Substitutions in a minibinder against a mannose-specific PTS component

The target was the PTS system mannose-specific EIIBCA component from the Terrabacteria group, or possibly one domain of it: MEIDKILDDNLILNDLKAESKIQVLEKLSEVLKENEYISEVDGFVKDVLEREKLGVTGIGNFVAIPHGQSDYVNETTIAIGKLNKEIEWESLDNNGVRIVILFVVKNDKNFADEHLKLLSKVASNLANEDILKKLLSADSKEEIKNCFRS

The starting design was an 82-residue minibinder: MEVLLDDGKAAHILPRVDRSKGIPYYVIILQSKSGGYVAVRVNQDASEEDQVRRIREVLRERGGDMDEFTDDDIREIVRAAQ

Folding the sequences together gives this model.
């Protein structure tokens, strides 16, 4: 599965203005709803926040990978927000985040294998130092999308 | 780096450096068969025993689907990171 085939341009926000984790999740979820990937914003955000209680999703170098497995998801996808400024987010390196990669997962056990492959592809890119640098310096949707075209 | 374990379990090893202290570490993302995950930090300079202990501690604190990771799984992940 190629990430660039899943990654919808409409779900990439390259200058996201937000002051908190909740605002980031709300804004990404609004875009997801506008594009029919989720059926309900408030319910989906609640499901993501419940998942946040289970462990730290900030994985260092200003990147967070929150997860929304939810009955409100119509179609599994990824939404990416690159913030205009660093915000507080529980992270393994105790820094904040500037890049949020939200996993949007339909609540169906038949998709568990698909989710495993999706996380594997994202993690593989985030392990590559050159790709991570490009993602952190990206100033456009196209630059963000290019980080996942390999 | 990806480590494929039995029955759809996986781990992803991301090398990192703590820029404020220059300390190299790994971020390890452990993914269960059901697609759940947890992330843990271990210092690259730590002994295998310390790395295993740290990962086990995080997995057991999380519990639930993460209890499916055995000590053999954890040791395989740590050895792959070497």
């Amino acid at each position: 599965m190629e990430i660039d085939k899943i990654l919808d341009d409409n779900l990439i926000l390259n200058d996201l203005k937000a002051e908190s984790k909740i605002q980031v999740l709300e804004k990404l979820s609004e875009v997801l709803k506008e594009n029919e990937y989720i059926s309900e914003v408030d319910g989906f955000v609640k499901d993501v926040l419940e998942r946040e209680k289970l462990g730290v999703t900030g994985i260092g170098n200003f990147v967070a990978i929150p997860h929304g497995q939810s009955d409100y998801v119509n179609e599994t996808t990824i939404a990416i927000g690159k913030l205009n400024k660093e915000i507080e987010w529980e992270s393994l390196d105790n820094n904040g985040v500037r890049i949020v990669i939200l996993f949007v997962v339909k609540n169906d056990k038949n998709f568990a294998d698909e989710h495993l492959k999706l996380l594997s592809k994202v993690a593989s890119n985030l392990a590559n130092e050159d790709i991570l640098k490009k993602l952190l310096s990206a100033d456009s949707k196209e630059e963000i999308k290019n980080c996942f075209r390999s | 780096m990806e480590v494929l374990l039995d029955d759809g379990k996986a781990a992803h090893i991301l090398p990192r450096v703590d820029r404020s202290k220059g300390i190299p570490y790994y971020v390890i993302i452990l993914q269960s068969k059901s697609g759940g995950y947890v992330a843990v930090r271990v210092n690259q300079d730590a002994s295998e025993e310390d790395q295993v202990r740290r990962i086990r501690e995080v997995l057991r604190e999380r519990g639930g689907d993460m209890d499916e990771f055995t000590d053999d799984d954890i040791r395989e992940i740590v050895r792959a990171a070497q």

The site combined a helical stretch of the target, from H115 to A127, with hydrophobic I59, I65 and L92 and polar R51 and H67. The binder met it mainly with four strands. On the first two, binder E2, H12, L14 and R16 lay along target S120 to A127. On the third, binder V27 rested against target I59 and L92, and binder Q31 against target L116 and L119. On the fourth, binder Y37 sat by target I65 and H67, while binder R41 reached target L92.

All structures and binding effects here were computed, so they are plausible guesses and not measurements. Each variant carried substitutions in the incumbent, meaning the best binder design up to that point, and was compared with it.

Variant 1, R53A, was predicted to be a neutral change. Position 53 lay on the binder's first helix, where neither arginine nor alanine kept up any contact with the target, so removing the charge presumably cost the interface nothing. The starting design remained the incumbent.

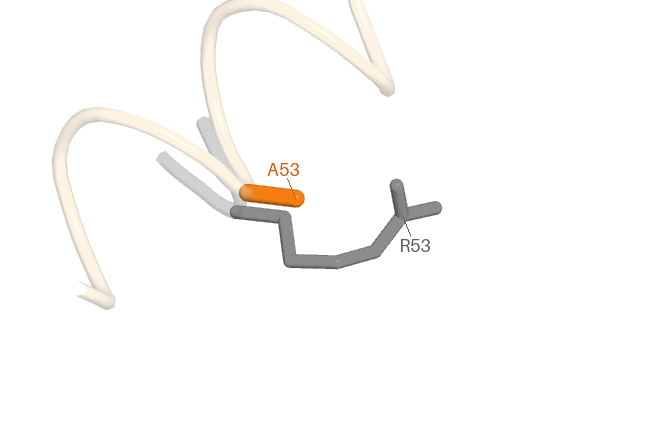
R53A, with the old side chain gray and the new one orange; target residues, blue in the close-ups, are too distant to be drawn here. Here and below, any dashes link polar atoms that lie close in one sampled model; a bond that most other predictions lack is treated as absent in the text.

Variant 2 carried M1I and A39F, and in their presence predicted binding was greatly diminished. Binder position 1 gave up only a faint touch on target A127. On the fourth strand, the small A39 had grazed target V56, I59 and L92, whereas phenylalanine pressed against target V56, T57, I59 and I65. Binder Y37 meanwhile lost its packing with target I65. The new ring may have crowded its neighbour, although neither substitution was tested alone.

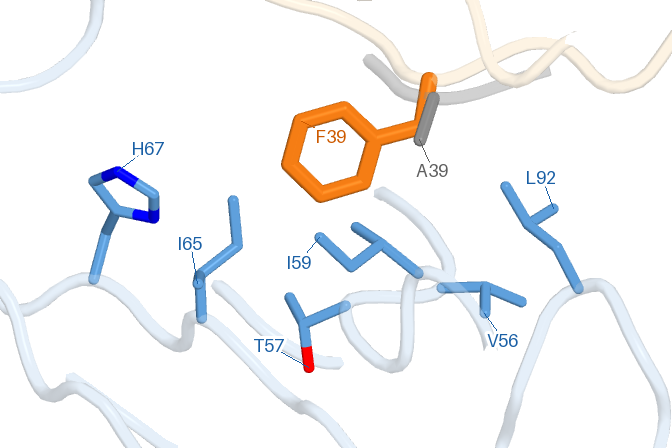
A39F among target V56, T57, I59, I65, H67 and L92.

With Q31F swapped in, variant 3 ended up a weaker binder in the prediction. The ring kept glutamine's contacts with target L116 and L119 and added S120 and A123, but could not make its hydrogen bond to target H115. The backbone of binder G35 also lost its bond to that histidine. Binder H12 gained hydrogen bonds to target S120 and S124, apparently too little to offset a bulky, rigid group on the third strand.

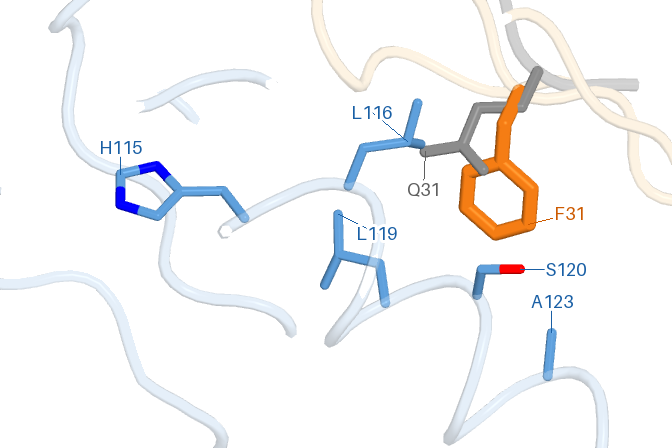
Q31F beside target H115, L116, L119, S120 and A123.

What L14F and K33R did in variant 4 was weaken modelled binding. Binder L14 had nestled against target L126 and A127, but phenylalanine kept only A127. In a binder loop, position 33 lost its slight contact with target A112. The whole binder shifted, gaining a hydrogen bond from its Q31 to target S120 but losing those from its E2 and R16, along with the packing of its V27 on target I59. Either substitution could have contributed.

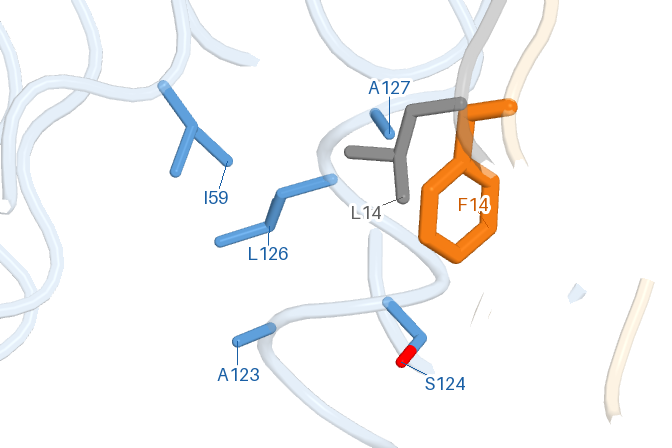
L14F near target I59, A123, L126 and A127.

Variant 5, L14F with I29K, was predicted to be a far worse binder. It could not be placed reliably on the target, so its new contacts were unknown. Binder I29, on the third strand, had lightly touched target I59, I65, L119 and A123. Burying a charge among such nonpolar groups is usually costly, which may explain why this pair fared worse than the previous one containing L14F.

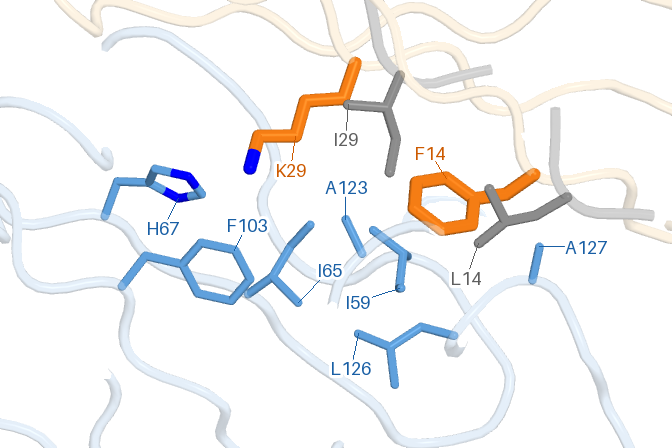
L14F and I29K with target I59, I65, H67, A123, L126 and A127.

In the presence of Y37F, variant 6, computed binding appeared unaffected. Removing the hydroxyl removed a hydrogen bond to the backbone of target I65. The ring still lay against target I65, H67 and L119, and exchanged R51 for H115. This suggested that aromatic packing mattered more here than the hydroxyl did.

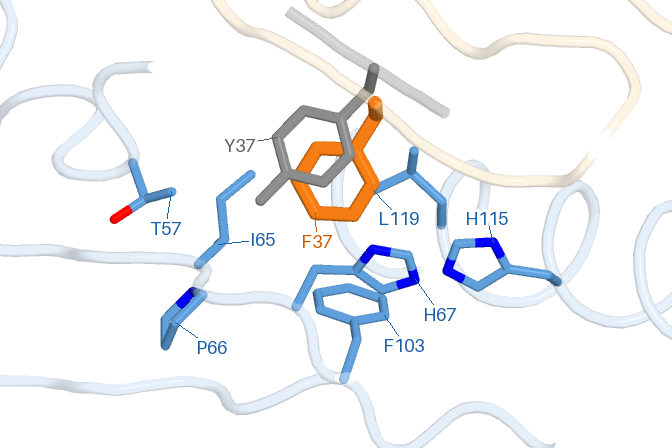
Y37F among target I65, H67, H115 and L119.

Swapping in Q31L and R41V left variant 7 a much weaker binder by prediction, with no dependable arrangement on the target. Binder Q31 had hydrogen-bonded to target H115, and binder R41 had both leaned on target L92 and bonded to its backbone. Neither replacement side chain can form hydrogen bonds, but the damage could not be assigned to one or the other.

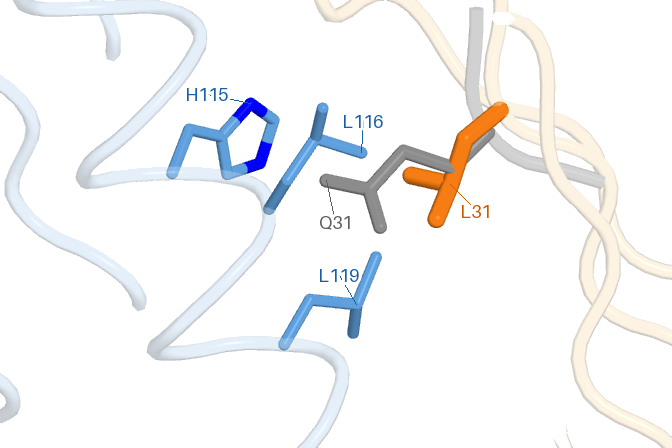
Q31L beside target H115, L116 and L119.

The predicted effect of E2W and S34I in variant 8 was to weaken binding. On the first strand, tryptophan replaced glutamate's hydrogen bond to target S120 with a glancing contact. In the binder loop, isoleucine only skimmed target F111 and A112, much as serine had skimmed A112. The pair seemingly gave up a polar interaction and added hydrophobic surface that found little to cover.

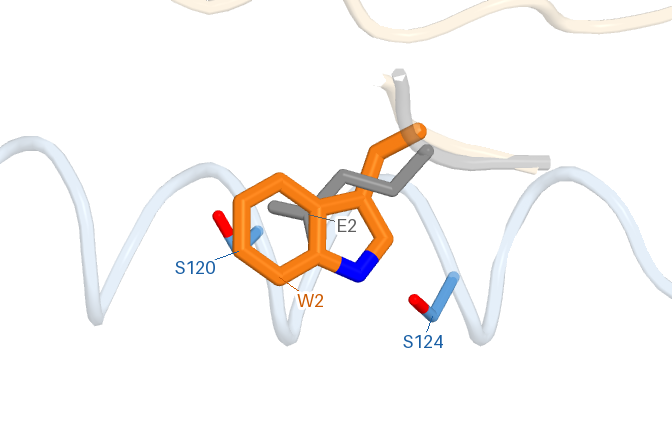
E2W near target S120 and S124.

Variant 9, V27L with Q31V, came out as a far worse binder in the prediction. Both substitutions lay on the third strand. Leucine kept target I59 but lost L92, and binder R41 stopped packing against target L92 as well. Valine still met target L116 and L119, without the hydrogen bond to H115. A looser hold on L92 and a short, branched residue at binder position 31 were both plausible causes.

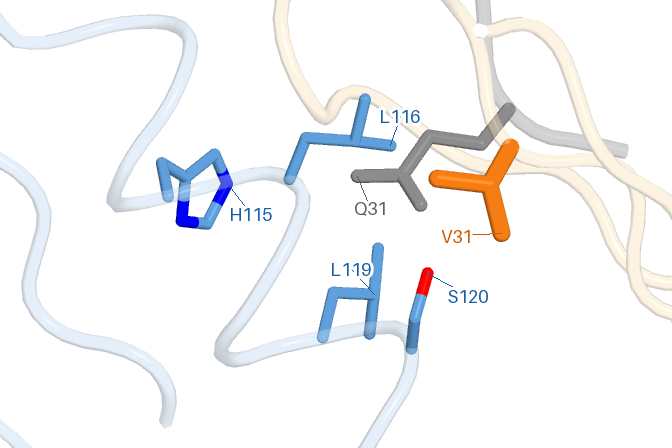
Q31V beside target H115, L116, L119 and S120.

With K33V and V40W present in variant 10, modelled binding appeared diminished. Binder position 33 brushed target A112 before, and A112 and L116 afterwards. Binder position 40, on the fourth strand, remained at the fringe of target L92 despite its much larger side chain. Binder Q31 even gained a hydrogen bond to the backbone of target L116, so the contacts did not explain the decline.

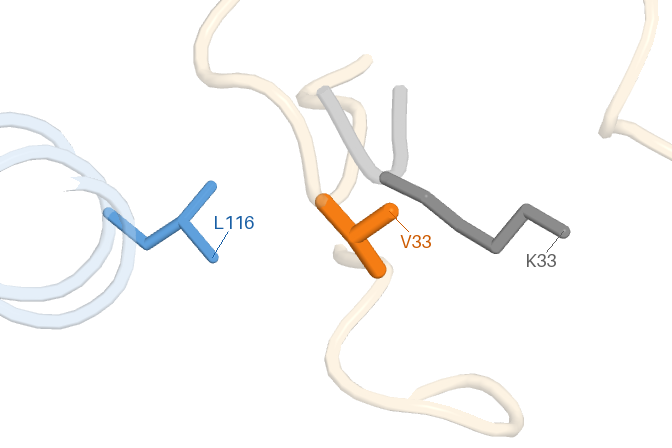
K33V near target L116.

With E2Q swapped in, variant 11 was expected to bind much like the incumbent, which was still the starting design. Glutamine preserved the hydrogen bond to target S120. A serine hydroxyl can pair with an amide as well as with a carboxylate, so the charge seemed dispensable.

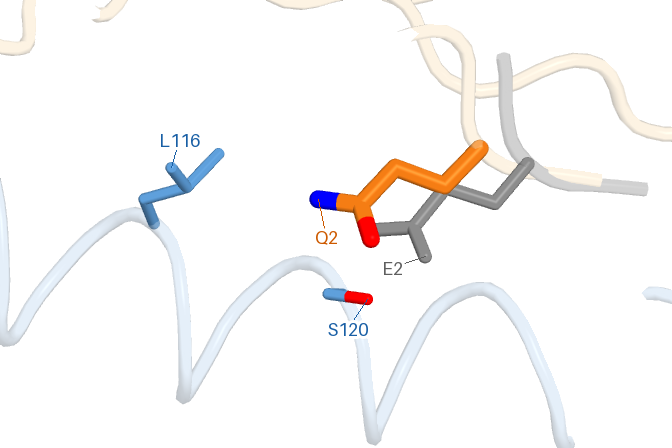
E2Q with target L116 and S120.

What A10Q and H12N did in variant 12 was strengthen predicted binding. Both sat on the second strand, facing the target helix. Alanine had scarcely reached target L116, whereas glutamine hydrogen-bonded to its backbone. Asparagine kept histidine's packing against target S120 and A123, and added hydrogen bonds to the side chain and backbone of S120 and to S124. Binder Q31 also gained a bond to the backbone of target L116.

Amides can both donate and accept hydrogen bonds, which probably suited this serine-bearing face, although the share of each substitution was unknown. Both were carried forward in the new incumbent.

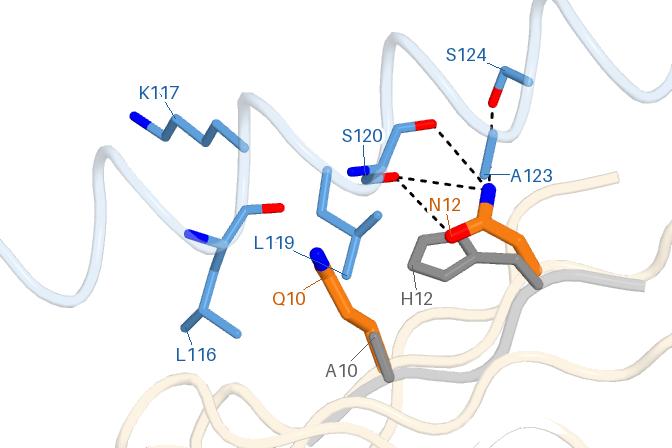
H12N and A10Q along target L116, L119, S120, A123 and S124.

Variant 13, Y37W, was predicted to be a better binder. Tryptophan retained tyrosine's packing with target R51, I65, H67 and L119, as well as the bond from its own backbone to R51, and extended to target T57 and H115. A hydrogen bond to target H67 replaced the one to the I65 backbone. Elsewhere, binder I29 settled against target L119, and binder Q10 traded its bond to the target L116 backbone for packing on that residue and a bond to S120.

Since phenylalanine had been neutral here, the gain plausibly came from the broader indole filling the pocket while offering an NH donor. This variant, carrying A10Q, H12N and Y37W, became the incumbent.

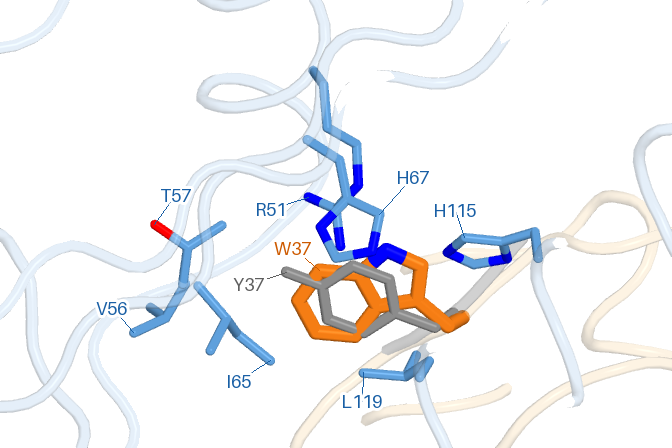
Y37W among target R51, T57, I65, H67, H115 and L119.

In the presence of Q31R and R62L, variant 14, computed binding fell sharply. Leucine on the binder's first helix kept contact with target L54 and removed a positive charge near target R51, which would ordinarily help. But arginine at binder position 31 lost target L119 and the bond to the L116 backbone, retaining only packing with L116. Binder W37 lost its packing with target R51 and T57 and met F103 instead. A long, charged side chain beside the target leucines was a likely culprit, though it was not isolated.

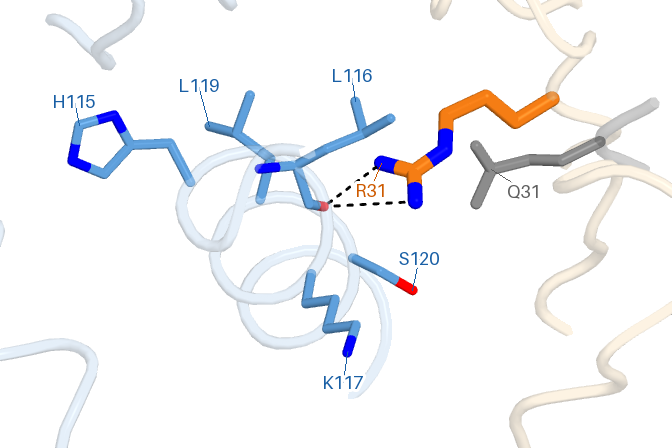
Q31R beside target H115, L116, K117, L119 and S120.

Swapping in R16V made variant 15 a much weaker binder in the prediction. From the second strand, arginine had lain against target N61 and hydrogen-bonded to the backbone of target L126. Valine lost that bond and hardly reached N61. Binder P15 and V17 picked up contacts with target A127 and N61, respectively, without making up the loss, which pointed to the value of arginine's reach and hydrogen-bond donors.

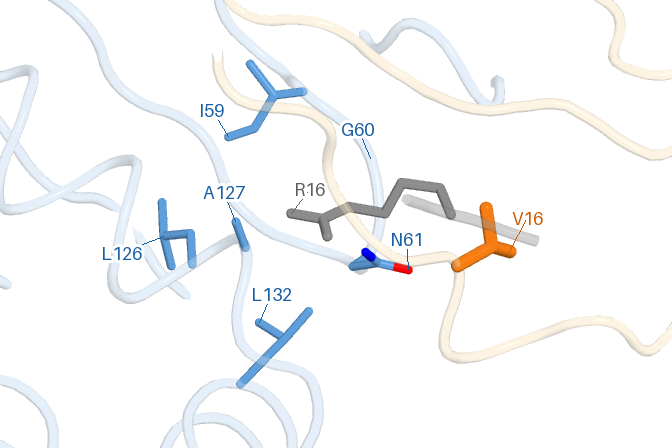
R16V near target G60, N61, L126, A127 and L132.

The modelled effect of Q31M and I77V in variant 16 was to leave binding about as it was. Methionine gave up the bond to the target L116 backbone but lay against L116, L119 and now S120, while binder Q10 lost its packing with target L116. Position 77, on the binder's second helix, had no lasting target contact with either side chain.

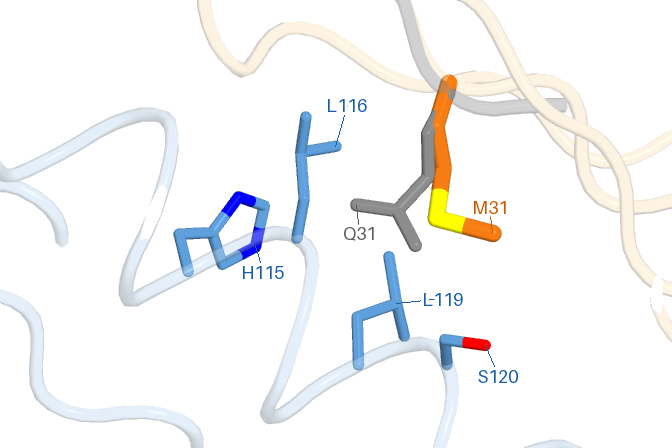
Q31M beside target H115, L116, L119 and S120.

Variant 17, Q31M alone, was also predicted to be neutral. The same contacts changed, implying that I77V had made little difference. Methionine is flexible, uncharged and close to glutamine in length, and its packing may have compensated for the missing hydrogen bond. The incumbent kept its glutamine.

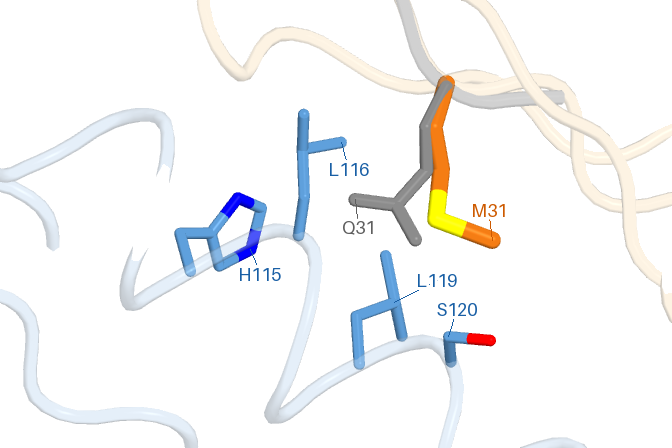
Q31M with target H115, L116, L119 and S120.

With Q31F present in variant 18, predicted binding appeared diminished, as it had in the starting design. The ring touched target L116 and L119 but lost the bond to the L116 backbone, and binder I29 came away from target L119. Because methionine had lost the same bond without penalty, the ring's shape seemed the likelier problem.

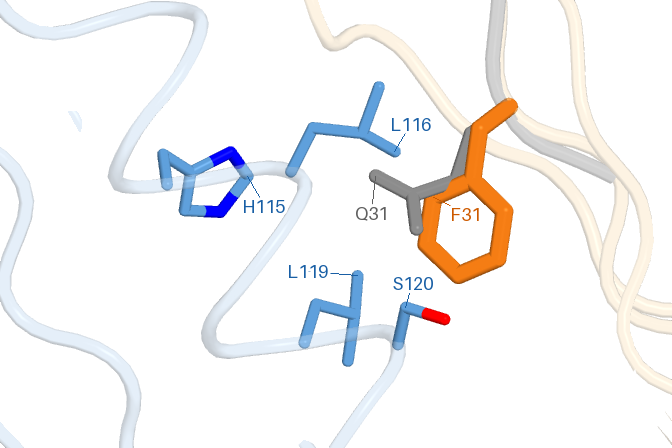
Q31F with target H115, L116, L119 and S120.

With D67E swapped in, variant 19 was expected to bind about as well as the incumbent. This binder loop position made no sustained contact with the target before or after, and the substitution preserved its charge. It was not carried forward.

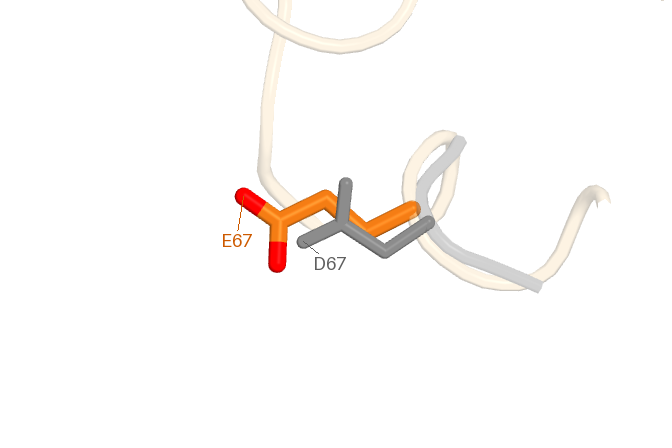
D67E, with no target residue near enough to be drawn.

The best design overall was variant 13, with A10Q, H12N and Y37W. It was predicted to bind far better than the starting design, and its interface was modelled with confidence.

Its sequence was: MEVLLDDGKQANILPRVDRSKGIPYYVIILQSKSGGWVAVRVNQDASEEDQVRRIREVLRERGGDMDEFTDDDIREIVRAAQ

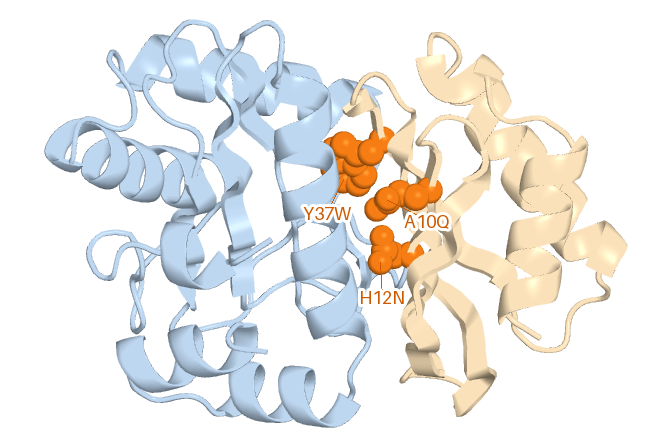
The whole final complex, with the target pale blue, the binder pale orange and the side chains that differ from the start as orange spheres.

Taken together, the predictions favored a binder whose strands offered polar groups to the target's serines and well-fitted nonpolar groups to its hydrophobic surface. They preferred tryptophan at binder position 37, in the pocket around target I65, H67, H115 and L119. They also favored glutamine at binder position 10 together with asparagine at 12, facing target S120 and S124. Binder position 2 accepted either glutamate or glutamine as a partner for target S120, position 16 did far better with arginine reaching the target L126 backbone than with valine, and position 31 suited a flexible, uncharged glutamine or methionine against target L116 and L119.

The predictions also supported keeping binder L14, V27, I29, A39 and R41, though these were changed only in pairs. The clearest things to avoid were phenylalanine at binder position 31 and valine at 16. With less certainty, the same went for a positive charge at 29 or 31, valine or leucine at 31, and large rings at 2, 14, 39 or 40. Substitutions away from the interface brought no predicted gain, and new contacts often failed to help when established ones were lost alongside them.